# Minibinder design review: Listeria methylated-DNA--[protein]-cysteine S-methyltransferase

The target was methylated-DNA--[protein]-cysteine S-methyltransferase from Listeria.

Target sequence: MEISSLESPLGKLDLVVQNSYVTRISYGAKGLHETGSQEEKRVMNQLKEELTAYFSGELQQFQIDFQISGTPFEQSVYQTLLTIPYGEFWSYKEVARAIQNESSVRAVGQANRKNPLPILVPCHRVVQENGKLGGYNGADFQTKVALLELEMNHKNDFWT

Starting binder: MLEKIREIYREFEEQVDNFLTFFGNEIEEAGGDVEEAIRIAERAEKVVRQATKWLKRRLRALQ

Structure prediction before any mutation:
């Protein structure tokens, strides 16, 4: 297991690579460090390169391989999030409709908050309908706004 | 069909209200700094414009 950190406009991120996959990204770095295999180091280096390019606005689609843990329902939510275009956002109701379970809006919100791979799986592209600032703290909504603004500023919009 | 349009518009209103509340709090934190308030308003404009694009996309999807 390779554990490292990356400085970003959102503060320091903790990054976890297991085998050939990114498995966790966390805000509010704890400063943990662990040296893994050569393959895990290579994947970590690629992850850091892609995140750096993302934060500079140069990368709009990640190529890095990642693996998301979660229930079948949670994985269906995360797969749906991956379809939301860069610089756009959906509501939780839209995600619930897209997974063909319109009654699941609260559960979609819970899955979105549990996302182990923010930024790679774009939970920041989904906003709550009643949108309390920071559903469990203000930092989460501030983080979403910061990421959305980054993407909106670098979105190439030829025909609008 | 009218009920679907009303639901979409209500969702849009809630999203915009949430963003405006967020930026309103930042304006309060700016403490009377007019130049900072203008920068915050410019950020808010971009977000609301994207929310309006979202509304139009949702309405077009009903056709």
């Amino acid at each position: 297991m390779e554990i490292s950190s990356l400085e970003s406009p959102l503060g320091k991120l903790d990054l976890v690579v297991q085998n050939s996959y990114v498995t966790r990204i966390s805000y509010g770095a704890k400063g943990l460090h662990e040296t893994g295999s050569q393959e895990e180091k290579r994947v970590m280096n690629q992850l850091k390169e892609e995140l750096t390019a993302y934060f500079s606005g140069e990368l709009q689609q990640f190529q890095i391989d990642f693996q998301i843990s979660g229930t079948p329902f949670e994985q269906s939510v995360y797969q749906t999030l991956l379809t939301i275009p860069y610089g756009e956002f959906w509501s939780y109701k839209e995600v619930a409709r897209a997974i063909q379970n319109e009654s699941s809006v609260r559960a979609v919100g819970q899955a979105n908050r549990k996302n182990p791979l923010p930024i790679l799986v774009p939970c920041h592209r989904v906003v709550q309908e009643n949108g309390k600032l920071g559903g469990y703290n203000g930092a989460d909504f501030q983080t979403k706004v910061a990421l959305l603004e980054l993407e909106m500023n670098h979105k190439n919009d030829f025909w609008t | 069909m009218l009920e679907k349009i009303r639901e979409i518009y209500r969702e849009f209103e809630e999203q915009v209200d949430n963003f405006l509340t967020f930026f309103g709090n930042e304006i309060e934190e700016a403490g009377g700094d007019v130049e900072e308030a203008i920068r915050i308003a410019e950020r808010a404009e971009k977000v609301v414009r994207q929310a309006t694009k979202w509304l139009k996309r949702r309405l077009r999807a009903l056709q």

None of these binders was made or tested; all structures and binding effects were computed.

## Round 1: E14→D and K46→F

In the starting binder, E14 on helix 1 lay against target E129, and K46 on helix 2 hydrogen-bonded to target N153. After E14→D and K46→F, the binder likely bound more loosely. No reliable bound structure emerged. The shorter acid or the loss of lysine's hydrogen-bond donor could have been responsible.

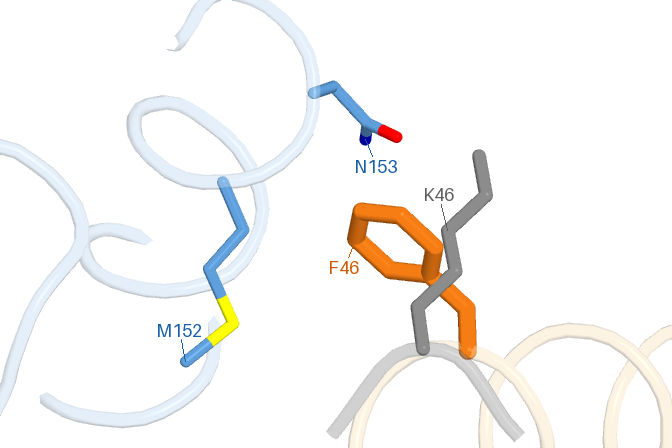
K46→F beside target M152 and N153, with the old side chain gray, the new one orange and target residues blue. Only one of the repeated predictions is pictured each time, with dashes for its possible hydrogen bonds; only those that persist from model to model count as bonds in the text.

## Round 2: F19→S

Binder F19 on helix 1 sat among target F89, F141, V145 and L148. As a variant of the working design, F19→S was a weaker predicted binder. Its placement was uncertain, but a small, polar serine probably could not cover this hydrophobic patch.

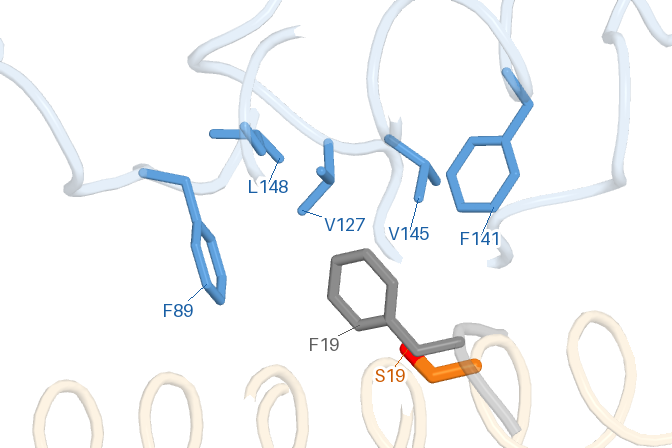
F19→S, overlaid on the earlier pose, with target F89, V127, F141, V145 and L148.

## Round 3: K46→L and R58→P

On helix 2, binder K46 hydrogen-bonded to target N153, while R58 rested on target E94, near the similarly charged target R97. Following K46→L and R58→P, the complex showed impaired predicted binding. The new contacts could not be assigned. Leucine's side chain cannot hydrogen-bond and proline may have distorted the helix, but neither effect was isolated.

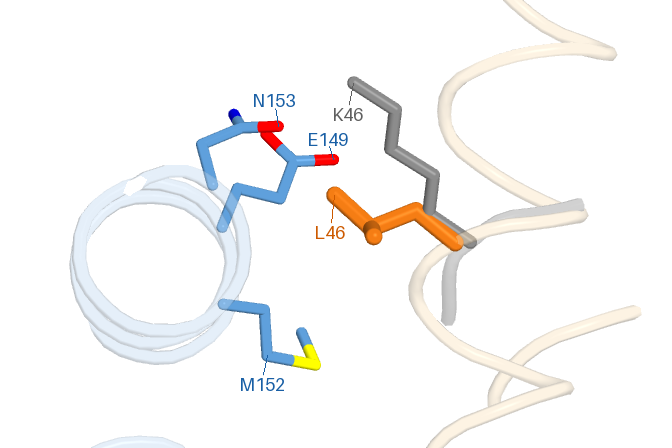
K46→L near target E149, M152 and N153.

## Round 4: R43→D

Binder R43 on helix 2 formed a salt bridge with target E149. After R43→D, the binder was expected to bind more loosely. There was no dependable structure to inspect, though reversing the charge plausibly turned attraction into repulsion.

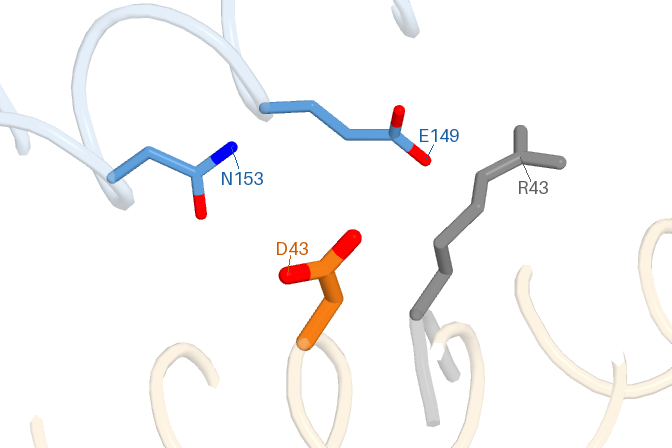
R43→D with target E149 and N153.

## Round 5: F22→L and R43→N

Binder F22 on helix 1 contacted target F141, Q142 and V145, and binder R43 paired with target E149. The variant carrying F22→L and R43→N was a weaker predicted binder than the working design. Its geometry remained unclear; losing the aromatic ring, the positive charge or both may have mattered.

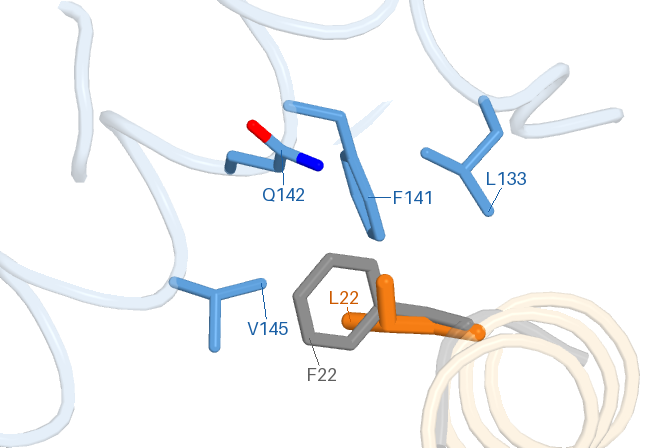
F22→L, overlaid on the earlier pose, with target L133, F141, Q142 and V145.

## Round 6: F22→S

This mutation replaced only the binder ring lying against target F141, Q142 and V145. Following F22→S, modelled binding was impaired. The binder could not be placed with confidence, but the result suggested that this patch needed more nonpolar surface than serine offered.

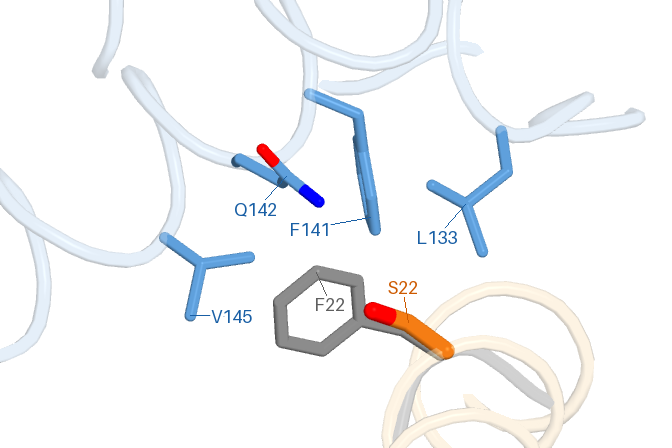
F22→S, superimposed on the earlier pose, beside target L133, F141, Q142 and V145.

## Round 7: E7→W and Q15→R

On helix 1, binder E7 only grazed target K93, while Q15 rested against target F89 and V127. After E7→W and Q15→R, predicted binding was looser. No trustworthy arrangement was found. A long, charged arginine may have suited those nonpolar neighbours poorly, although the tryptophan could also have contributed.

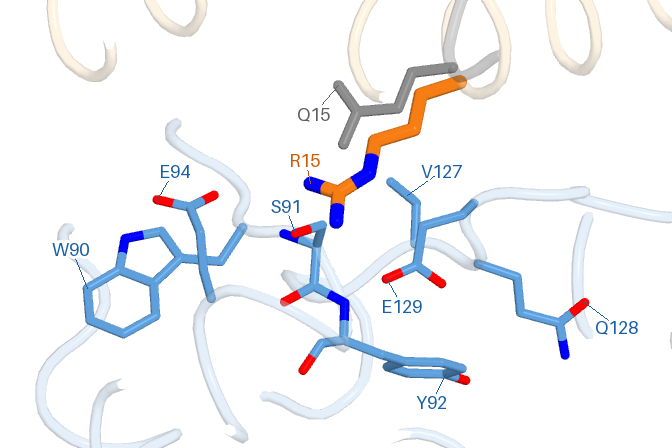
Q15→R, overlaid on the earlier pose, with target residues including S91, E94, V127 and E129.

## Round 8: V47→T

Binder V47 on helix 2 scarcely reached target E149 and M152. As a variant of the working design, V47→T was a weaker computed binder. Its contacts were uncertain, but threonine adds polarity without adding reach, which was probably unhelpful here. The starting sequence remained the working design.

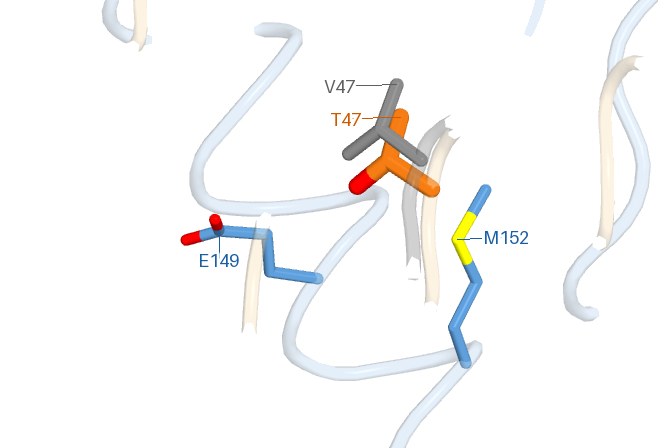
V47→T next to target E149 and M152.

## Round 9: V47→F

The same binder valine, in marginal contact with target E149 and M152, became phenylalanine. Following V47→F, the complex showed greatly improved predicted binding, and this variant became the working design.

The ring settled against target V145, L148, E149 and M152, apparently filling a largely hydrophobic space that valine had left open. Elsewhere, binder K46 gained contact with target F158 and W159, and binder R49 with target F158, while binder W54 lost contact with target F89.

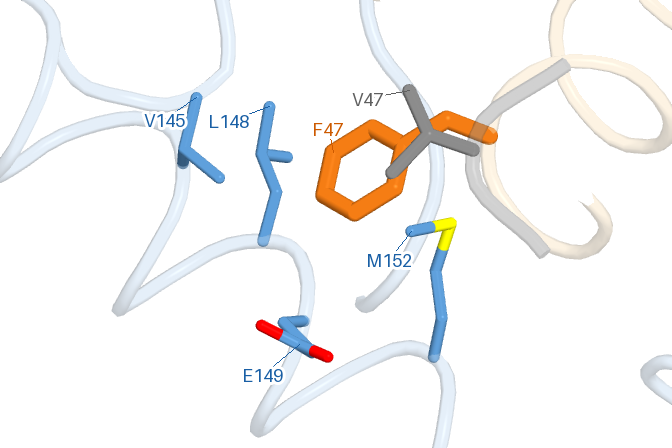
V47→F among target V145, L148, E149 and M152.

## Round 10: F47→W

Binder F47 lay along the target helix bearing V145, L148, E149 and M152. After F47→W, the binder was predicted to bind far more loosely, so F47 stayed.

Tryptophan kept those neighbours, reached target F89 and L133, and hydrogen-bonded to target E149. However, binder E11, Q15 and F19 lost contact with target K93, F89 and V127, respectively, and F19 now met target L133. The larger ring may have pushed helix 1 out of position, costing more than its added contacts returned.

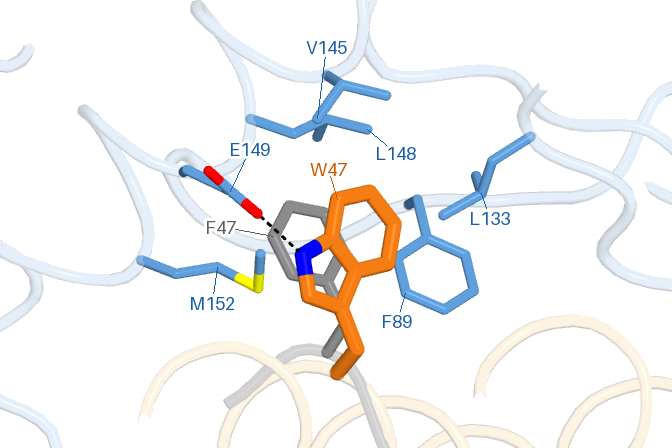
F47→W with target F89, L133, V145, L148, E149 and M152.

## Round 11: Q15→I and Q50→L

In the working design, Q15 touched target F89, and Q50 on helix 2 touched target E88, F89 and M152. The variant with Q15→I and Q50→L was a stronger predicted binder, and both mutations were carried forward.

Binder I15 met target F89 and V127, while L50 met target F89 and M152. Binder W54 regained target F89, whose backbone also accepted a hydrogen bond from binder R57; binder K46 lost target F158. Nonpolar side chains probably suited the surroundings of F89 better than amides, but neither mutation could be credited alone.

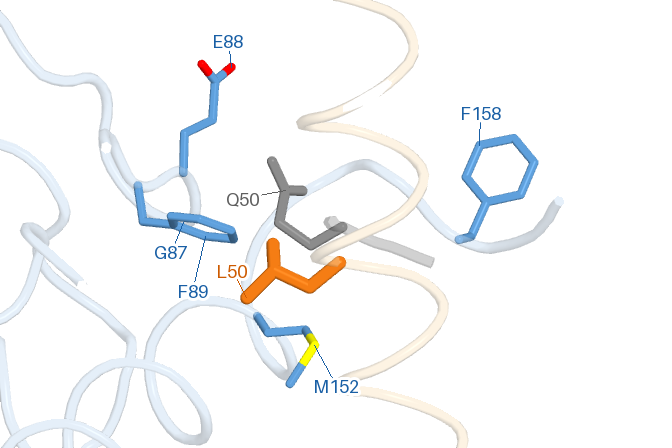
Q50→L beside target G87, E88, F89, M152 and F158.

## Round 12: N18→Y and F22→L

Binder N18 on helix 1 hydrogen-bonded to the target's Q128 backbone and Y136, while binder F22 covered target F141, Q142 and V145. Following N18→Y and F22→L, the complex showed impaired computed binding, and the pair was dropped.

Binder Y18 leaned on target F141 without those hydrogen bonds. Binder L22 no longer reached target Q142, and binder F19 lost target F141. Either the missing polar anchor or the reduced packing could have explained the decline.

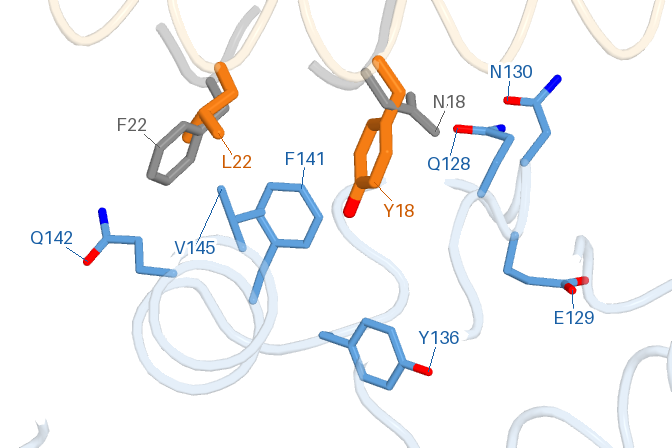
N18→Y and F22→L with target residues including Q128, Y136, F141, Q142 and V145.

## Round 13: F22→N

Binder F22, against target F141, Q142 and V145, was exchanged for a small amide. After F22→N, the binder was expected to bind more loosely, and F22 was retained. Asparagine still touched target F141 and V145 but not Q142. As with serine, a smaller, polar group seemed a poor substitute for the ring.

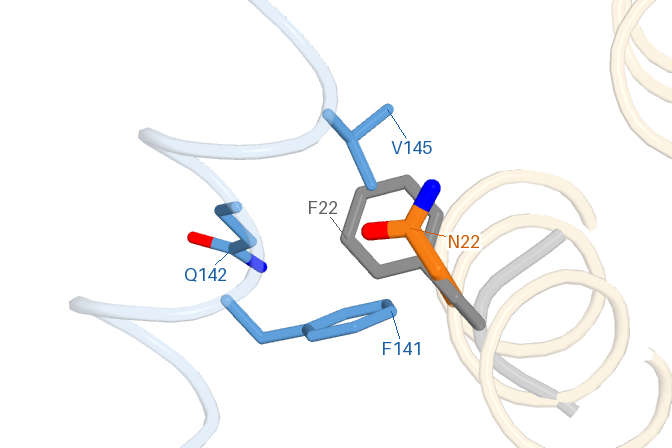
F22→N near target F141, Q142 and V145.

## Round 14: T21→S

Binder T21 on helix 1 rested against target Y136. As a variant of the working design, T21→S was predicted to be about equally effective, and it was not adopted. Serine made no consistent target contact, while binder I15 picked up target E129. The threonine contact therefore appeared to contribute little.

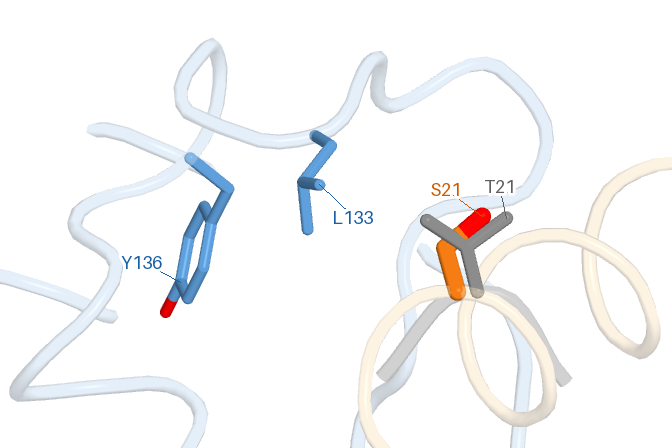
T21→S beside target L133 and Y136.

## Round 15: R43→Y

Binder R43 both lay against target E149 and formed a salt bridge with it. Following R43→Y, predicted binding was severely impaired, so arginine stayed. Tyrosine still touched E149, and binder I15 gained target E129, but the salt bridge was gone. Together with the aspartate result, this suggested that positive charge mattered more here than contact alone.

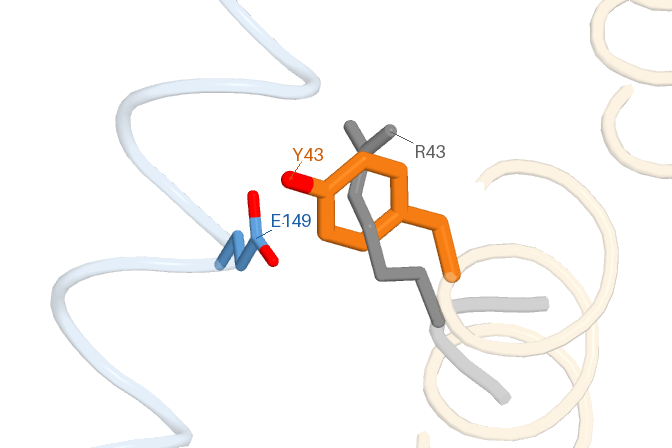
R43→Y with target E149.

## Round 16: I15→H and D17→Y

On helix 1, binder I15 contacted target F89 and V127, while D17 just brushed target Y136. After I15→H and D17→Y, the binder was predicted to bind about as before, leaving the working design unchanged.

Binder H15 kept target F89 and traded V127 for S91 and E129. Binder Y17 met target G131, and binder E14 hydrogen-bonded to the target's N130 backbone. These gains may have offset the lost nonpolar contact, or both positions may simply have been tolerant.

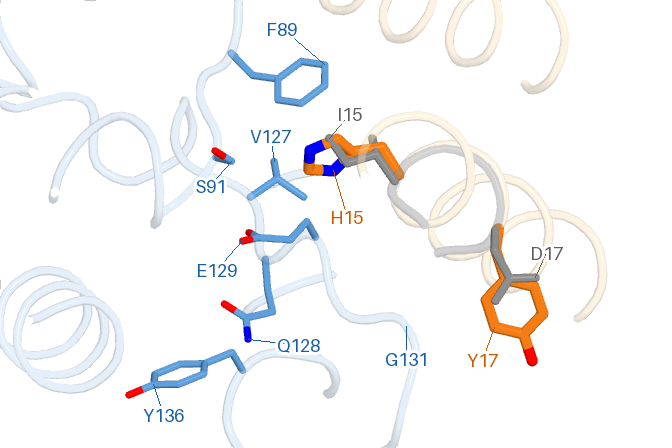
I15→H and D17→Y with target residues including F89, S91, V127, E129, G131 and Y136.

## The final design: Q15→I, V47→F and Q50→L

The best design came from round 11. It was predicted to bind far better than the start, and its interface was modelled with confidence.

Final binder: MLEKIREIYREFEEIVDNFLTFFGNEIEEAGGDVEEAIRIAERAEKFVRLATKWLKRRLRALQ

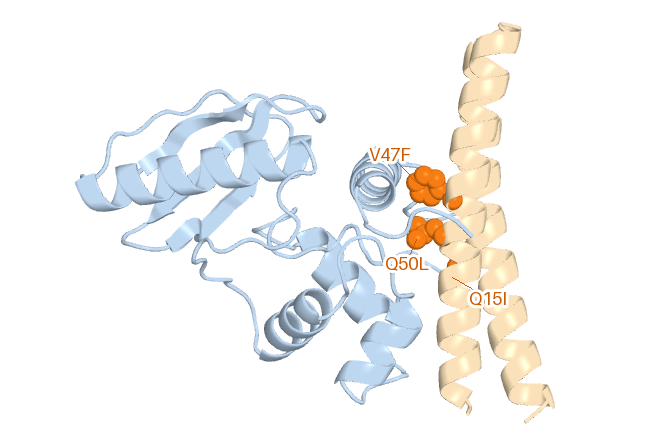
The final complex, with the target pale blue, the binder pale orange and the changed side chains I15, F47 and L50 as orange spheres.

## What this target wanted from a binder

The predictions favored a hydrophobic core covering target F89, F141, V145, L148 and M152, with phenylalanines at binder positions 19, 22 and 47. Fit mattered at 47, where phenylalanine far outperformed both the smaller valine and the larger tryptophan. Around target F89, binder I15 and L50 were favored together over glutamines, although H15 was tolerated alongside Y17.

At the rim, the predictions favored binder R43 opposite target E149. The best design also kept hydrogen bonds from binder N18 to target Q128 and Y136, and from binder K46 to target N153, though these residues were changed only in paired mutations. Binder W54 and R57 engaged target F89 and E94 but were never varied. Binder position 21 accepted threonine or serine.

The predictions argued against small polar residues in the core, excess bulk at 47 and loss of the positive charge at 43. Proline at 58 and arginine at 15 were also suspect, though neither was tried alone.